Mutating a minibinder against a Corynebacterium callunae methyltransferase

The target is methylated-DNA--protein-cysteine methyltransferase from Corynebacterium callunae.

Target sequence: MEELDFMVLSLVDAIPPGRVATYGDIAALAGTGPRQVGRIMAEKGQLSNWWRVVRFDGGSQVAAAAKLKWESEGIAHSTGRNPKVRMQSHRLSETELLSLSVY

Starting binder sequence: MTLEELLEMFAEAAKKGPEEEDEDAYMKVMDVVYDYAEENGLSDEELQELLRIGVEVVDEVFEAKR

Here is the predicted structure of the unmutated complex.
Amino acid sequence: MEELDFMVLSLVDAIPPGRVATYGDIAALAGTGPRQVGRIMAEKGQLSNWWRVVRFDGGSQVAAAAKLKWESEGIAHSTGRNPKVRMQSHRLSETELLSLSVY
Amino acid sequence: MTLEELLEMFAEAAKKGPEEEDEDAYMKVMDVVYDYAEENGLSDEELQELLRIGVEVVDEVFEAKR
Repeated sequence: MEELDFMVLSLVDAIPPGRVATYGDIAALAGTGPRQVGRIMAEKGQLSNWWRVVRFDGGSQVAAAAKLKWESEGIAHSTGRNPKVRMQSHRLSETELLSLSVY
Repeated sequence: MTLEELLEMFAEAAKKGPEEEDEDAYMKVMDVVYDYAEENGLSDEELQELLRIGVEVVDEVFEAKR
């Protein structure tokens, strides 16, 4: 496993239950861009906490599958065909994001 | 769906629809590969190979646009 891949997946797995980060949040911590975070997650992230990483607006390309996980963790989201996480309630703050890299 | 049709869907993922970001293209690849694998009973190894191929197709389309 490449060092960047491991770093991204480890950061994703460190996101606490009930909380989310954006692709950009993870990218900044890993020293890469959101495109690469999406790439790594799509190829290698199926066993990670992938539902805790969402778009900036809280949406997800895989929202149908993510919604089941969001509900199990109490992650509030909009209703309808394209649910979006209530980001003000669930997105990690800058300080909280920085604490992920301690492990 | 045929393998040829799946490969065409990888290239379509890279074109992105309205309101989509670059990372969404890669997540579309994962979505379609999992559907294909379920329909065709692929092994884990076959599934992982298709994910790698699809990610590479998206990569190549993005580099061609530079």

Nothing here has been assayed: all structures and effects on binding are a model's predictions.

The first trial makes two mutations in the binder, E23Y and F62Q. In the parent sequence, meaning the best design so far, E23 in helix 2 rests on target Y23 and P34, and F62 in helix 3 lies against target R35. Variant versus parent is a predicted tie, so the parent stays. The new tyrosine also reaches target R55, and the glutamine hydrogen-bonds to target R35. That arginine trades its salt bridge with binder D22 for one with binder D59, so gains and losses may cancel.

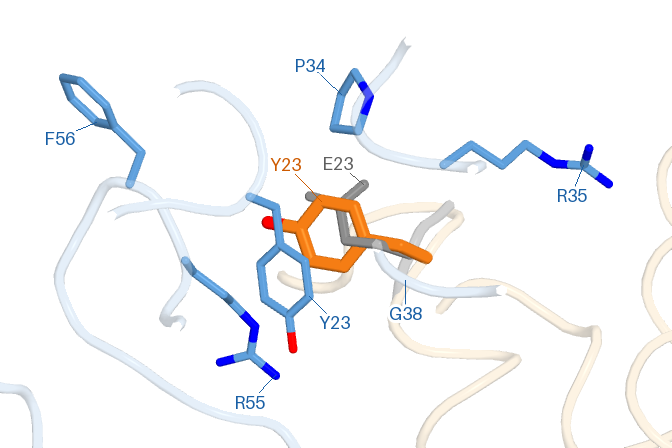
E23Y near target Y23, P34 and R55, with the old side chain gray, the new one orange and target residues blue. In every panel, a dashed line is a polar contact in that particular model; the discussion ignores those that don't recur across predictions.

E63D shortens a helix 3 residue that has no steady contact with the target. The variant is predicted to be indistinguishable from the parent and is not kept. Binder D63 forms a salt bridge with target R35, as does D59, but D22 loses its own. Changing the arginine's acidic partners seems to add little.

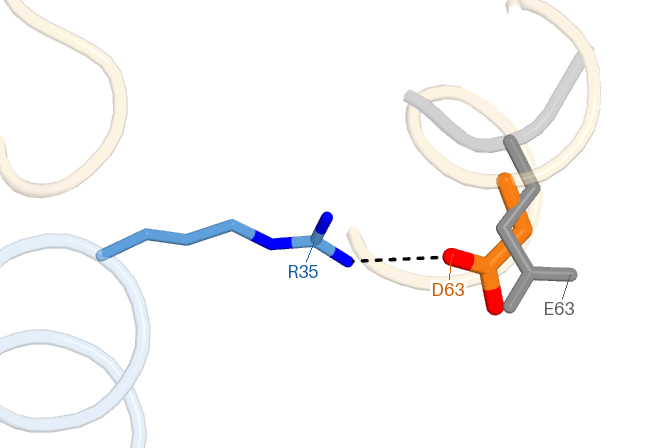
E63D beside target R35.

Next come M30Q and F62L. Binder M30, in helix 2, touches target A42 and V62, while F62 touches target R35. With both in place, the modelled binder appears to underperform the parent, and no reliable bound structure emerges. A polar amide may suit the nonpolar alanine and valine poorly, though the leucine could share the blame.

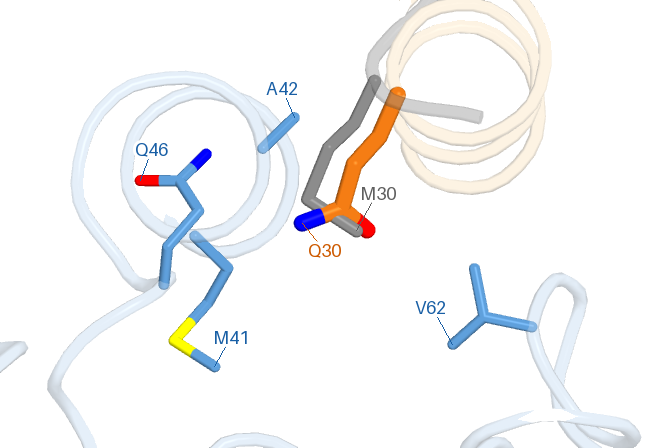
M30Q near target M41, A42, Q46 and V62.

M30F changes the same methionine, together with D44E at a helix 3 position lacking steady target contact. Predicted binding favors the variant, which becomes the parent sequence. Binder F30 lies against target A42, Q46 and W50, and binder M27 gains contact with target Y23 and V62. E44 still has no steady partner, so the ring meeting the tryptophan is the likelier cause, although the mutations are not tested apart.

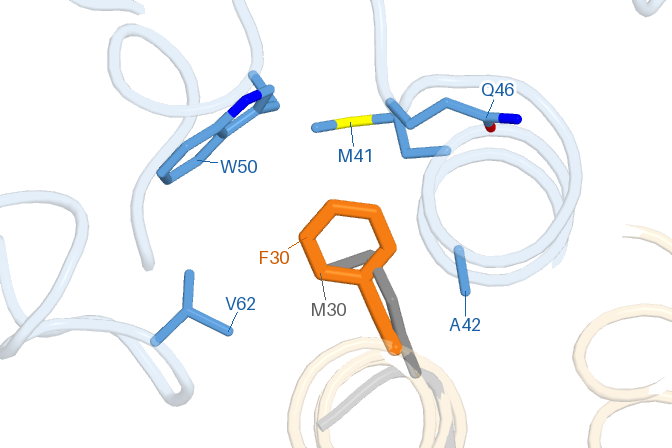
M30F among target A42, Q46, W50 and V62.

E23V and D24L put hydrophobic side chains in place of two binder acids. E23 touches target Y23 and P34, and D24 forms a salt bridge with target R55. The variant is predicted to bind far more loosely than the parent, and its placement is uncertain. Leucine cannot pair with the arginine's charge, but either mutation could be responsible.

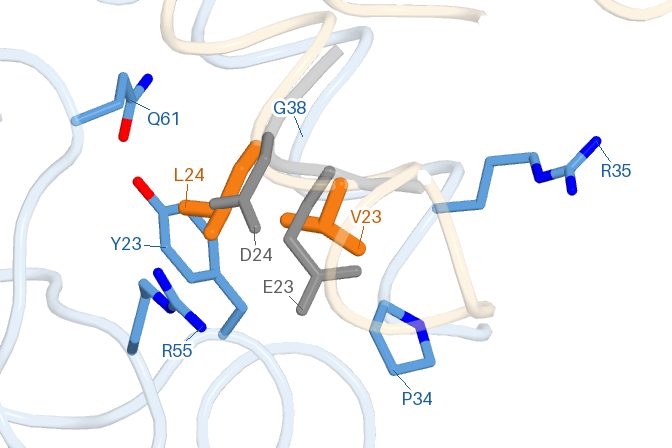
E23V and D24L near target Y23, P34 and R55.

D22Q and D59E alter binder aspartates that lie against and form salt bridges with target R35 and R39, respectively. The modelled binder falls far short of the parent, with no dependable bound arrangement. One mutation removes a charge and the other moves a charge outward, so both arginine pairings may suffer.

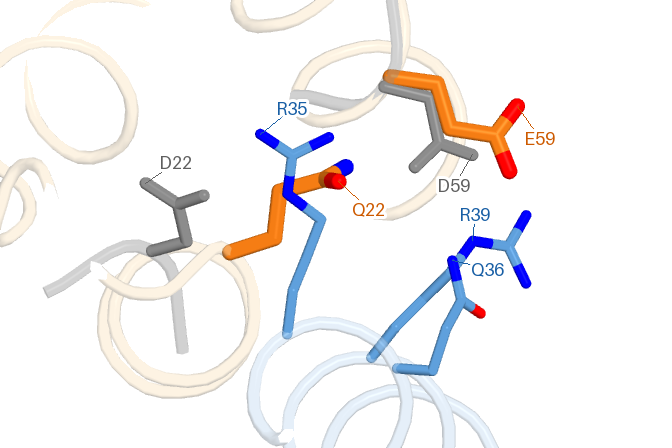
D22Q and D59E, laid onto the earlier design's pose, near target R35 and R39.

D22P changes only the binder aspartate paired with target R35. The predicted advantage goes to the parent. Proline still touches the arginine, and binder Y26 gains a hydrogen bond to it, but the salt bridge is gone. The lost charge is a plausible cause, as is proline's constraint on the backbone.

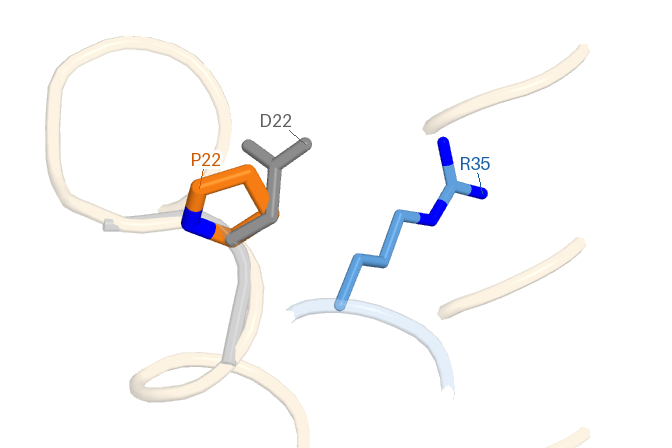
D22P beside target R35.

L47M and L51N both fall in binder helix 3, where L47 has no steady contact and L51 only grazes target A42, E43 and Q46. The variant is predicted to bind far more tightly and becomes the parent sequence. N51 rests on target E43 and hydrogen-bonds to target Q46, which M47 just brushes. Binder M27, F30 and Y34 also gain contact with target G38, V62 and W50, respectively, while Y34 leaves Q46. An amide probably suits this polar patch better than leucine, though the credit belongs to the pair.

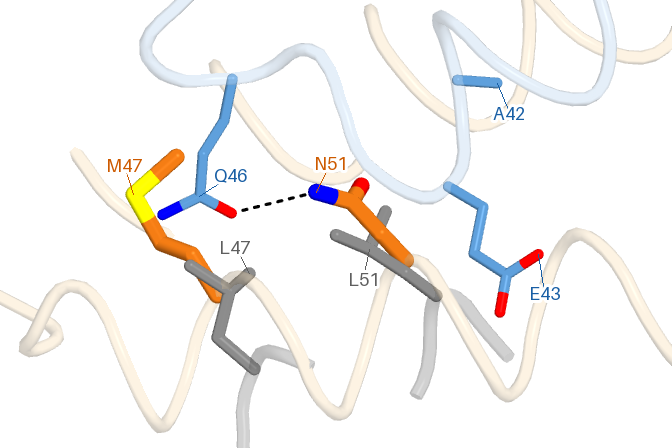
L51N and L47M near target A42, E43 and Q46.

M27W enlarges a helix 2 residue nestled among target Y23, G38, M41, A42 and Q61. With tryptophan there, the binder is expected to underperform the parent by a wide margin, and the model cannot place it with confidence. The space probably accommodates a flexible methionine but not a rigid double ring.

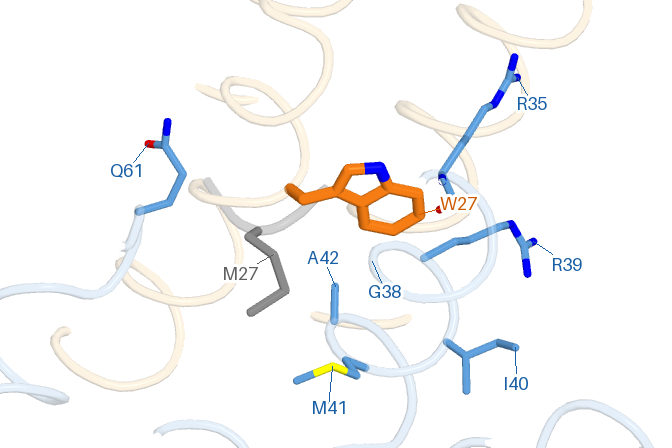
M27W, laid onto the earlier design's pose, near target G38, M41, A42 and Q61.

The next trial combines E23G and D31E. Binder E23 touches target Y23 and P34, and D31, in helix 2, touches target Q61 and V62. The parent has the predicted advantage. E31 hydrogen-bonds to Q61, but G23 only skims target P34 and R35, and binder D22, Y26 and D59 lose packing against the target. Removing the side chain at binder position 23 may unsettle its neighbors, though D31E could also contribute.

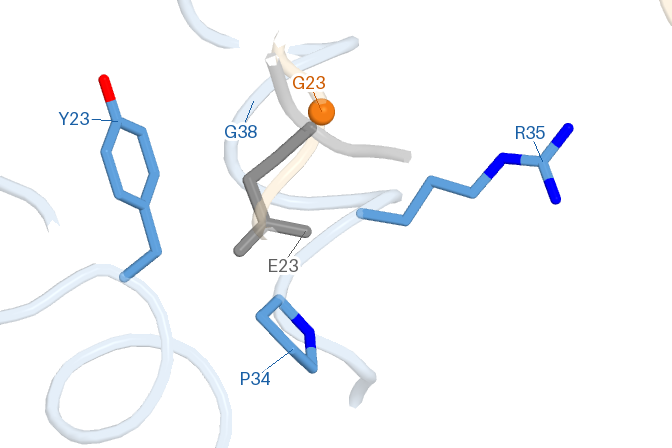
E23G near target Y23, P34 and R35.

F62I replaces the binder ring lying against target R35. The variant is predicted to be indistinguishable from the parent, which stays. Isoleucine hardly reaches the arginine, suggesting that this contact contributes little.

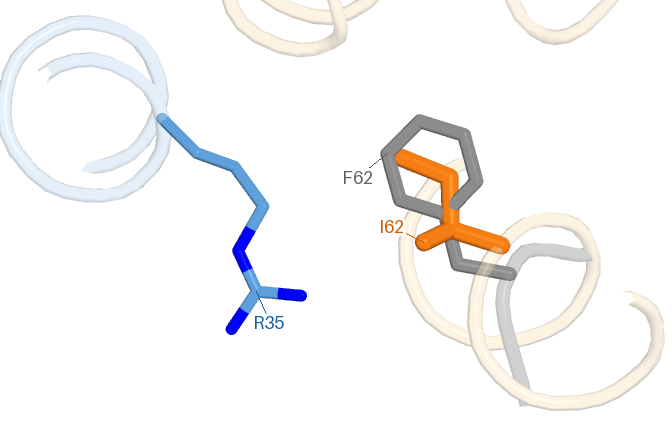
F62I beside target R35.

D59E now appears alone, lengthening the binder aspartate that lies against target R39 and forms a salt bridge with it. The modelled binder underperforms the parent. E59 only grazes R39, with no salt bridge, and binder Y26 replaces D22 in packing against target R35. The charge is unchanged, so its position seems to matter.

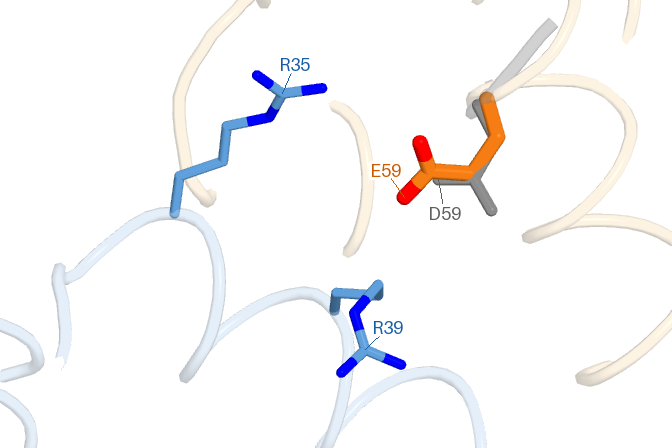
D59E near target R35 and R39.

D24E and D31E lengthen two more binder aspartates. D24 pairs with target R55 and touches target Q61, while D31 touches target Q61 and V62. Predicted binding favors the parent. E24 keeps the salt bridge and E31 hydrogen-bonds to Q61, but E24 leaves Q61 and binder M27 loses target G38. The longer side chains may hold helix 2 slightly away from the target.

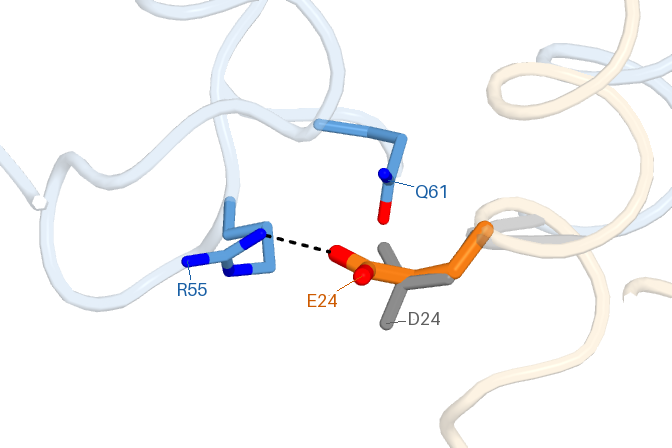
D24E near target R55 and Q61.

E20Y and E23Y introduce two tyrosines. Binder E20, in a loop, just brushes target Q61, and E23 rests on target Y23 and P34. The variant is predicted to be much looser than the parent and has no trustworthy bound structure. E23Y was tolerated in the first trial, so E20Y, the combination or the changed parent may be responsible.

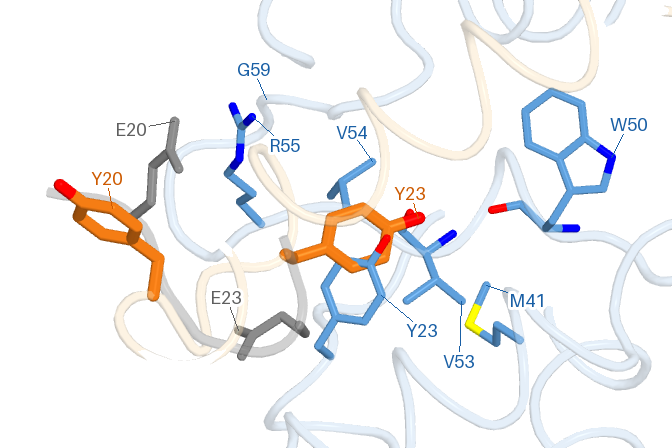
E23Y and E20Y, laid onto the earlier design's pose, near target Y23, W50 and R55.

F30Q comes with E44W. Binder F30 contacts target A42, Q46, W50 and V62, and E44 by now touches target L47 and makes a backbone hydrogen bond with target Q46. The modelled binder falls far below the parent, and its position on the target is unresolved. Both variants with glutamine at binder position 30 fare poorly, consistent with a preference for nonpolar packing, but neither isolates it.

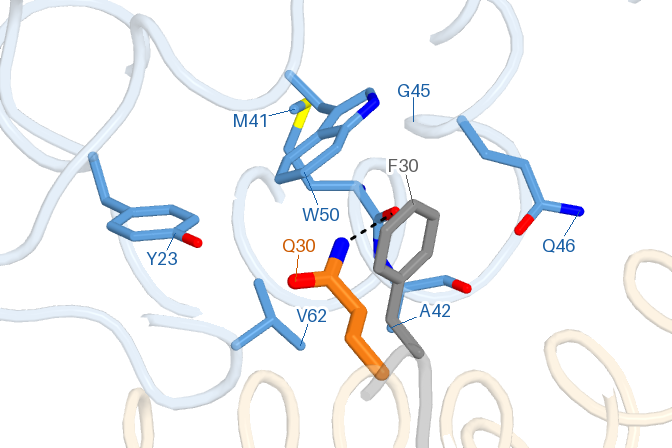
F30Q among target A42, Q46, W50 and V62.

D22E lengthens the binder's salt-bridge partner for target R35, and F30M restores methionine where the ring meets target A42, Q46, W50 and V62. The parent holds a large predicted advantage. E22 touches R35 without a salt bridge, and M30 no longer reaches Q46. Binder Y34 also loses target W50 and A65, and binder Q48 loses its backbone hydrogen bond with Q46. A misplaced charge and a less well filled patch may both contribute.

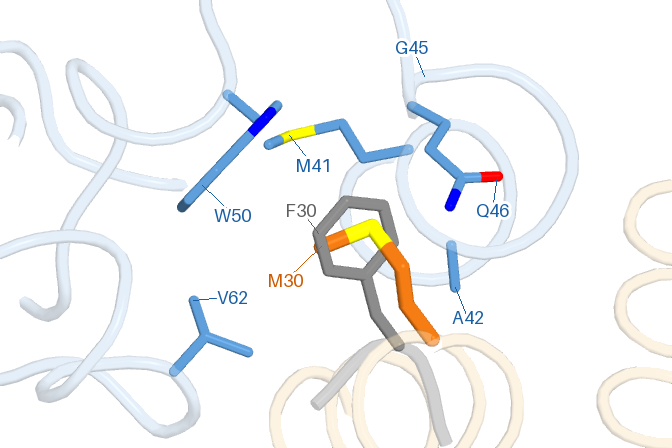
F30M among target A42, Q46, W50 and V62.

D31G removes the binder side chain that touches target Q61 and V62. The variant is predicted to bind more tightly and becomes the parent sequence. Glycine barely reaches V62 and gains no new partner, so the contacts do not explain the result. An acid may be unwelcome beside the valine, which would also fit both D31E variants.

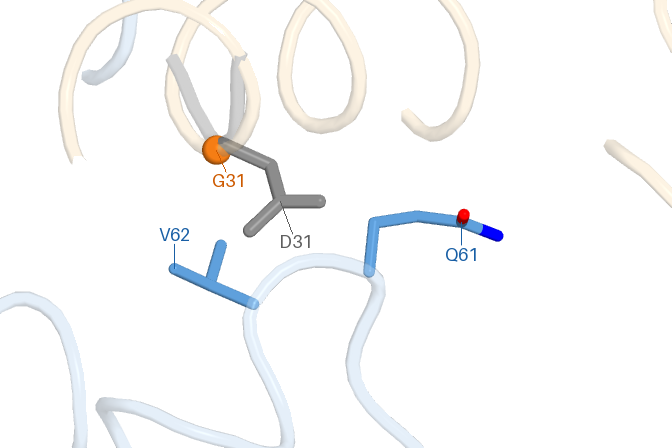
D31G near target Q61 and V62.

E23V is now made alone, at the binder glutamate resting on target Y23 and P34. The binder is expected to underperform the parent severely. Valine keeps both contacts and adds target G38, yet binder M27 loses target M41, F30 loses target V62, and Q48 loses its hydrogen bond to the backbone of target E43. A short, branched side chain may shift how the binder sits, which could also account for the earlier result with D24L.

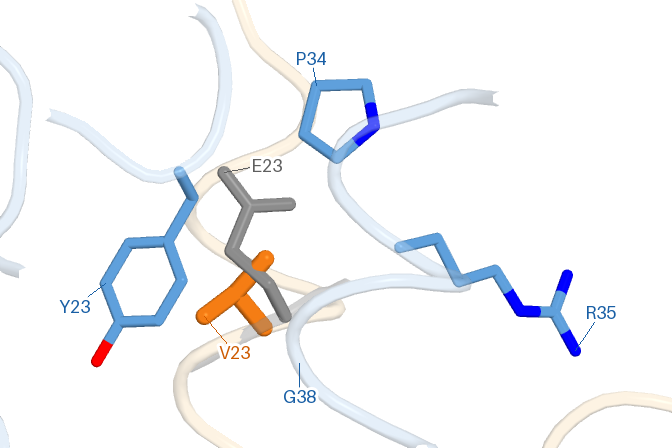
E23V near target Y23, P34 and G38.

R52K swaps one basic residue for another at a helix 3 position that only grazes target E43. The prediction is a tie, and the parent stays. Lysine makes the same faint contact, so the exchange probably changes little.

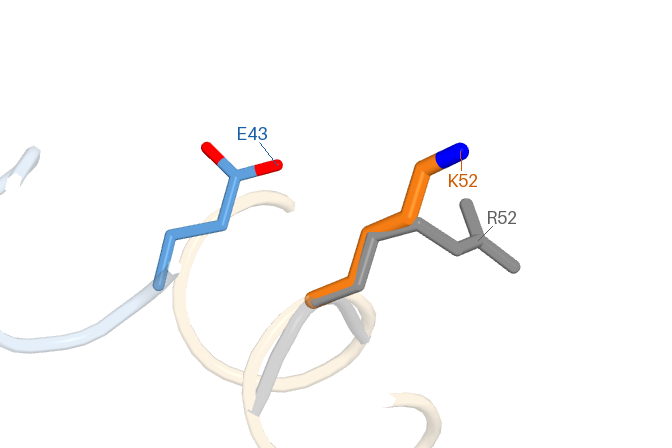
R52K beside target E43.

The best design overall carries M30F, D31G, D44E, L47M and L51N. It has a confidently modelled interface and is predicted to bind far better than the starting binder.

Final binder sequence: MTLEELLEMFAEAAKKGPEEEDEDAYMKVFGVVYDYAEENGLSEEEMQELNRIGVEVVDEVFEAKR

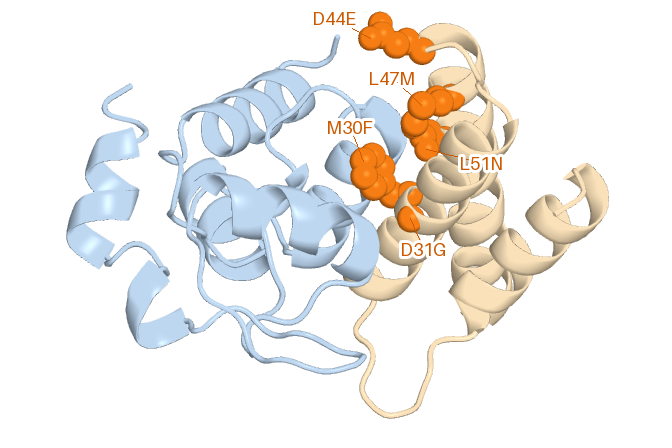
The whole final complex, with the target pale blue, the binder pale orange and side chains that differ from the start as orange spheres.

Against this target, the predictions favor a hydrophobic center on binder helix 2. Flexible M27 fits among target Y23, G38, M41 and A42, aromatic F30 meets target A42, W50 and V62, and Y34 covers target W50 and A65. Beside them, glycine is preferred to aspartate at binder position 31. On helix 3, the favored design offers the amides Q48 and N51 to target E43 and Q46, with E44 and M47 alongside.

The predictions also favor keeping binder aspartates 22, 24 and 59 opposite target R35, R55 and R39, and E23 against target Y23 and P34. Binder positions 52, 62 and 63 appear more forgiving. They argue against tryptophan at binder position 27, valine at 23, proline at 22 and glutamate at 59 and, on evidence from paired mutations only, against glutamine at 30 and glutamate at 22, 24 or 31. An added contact or a conserved charge is not enough if the surrounding packing is lost.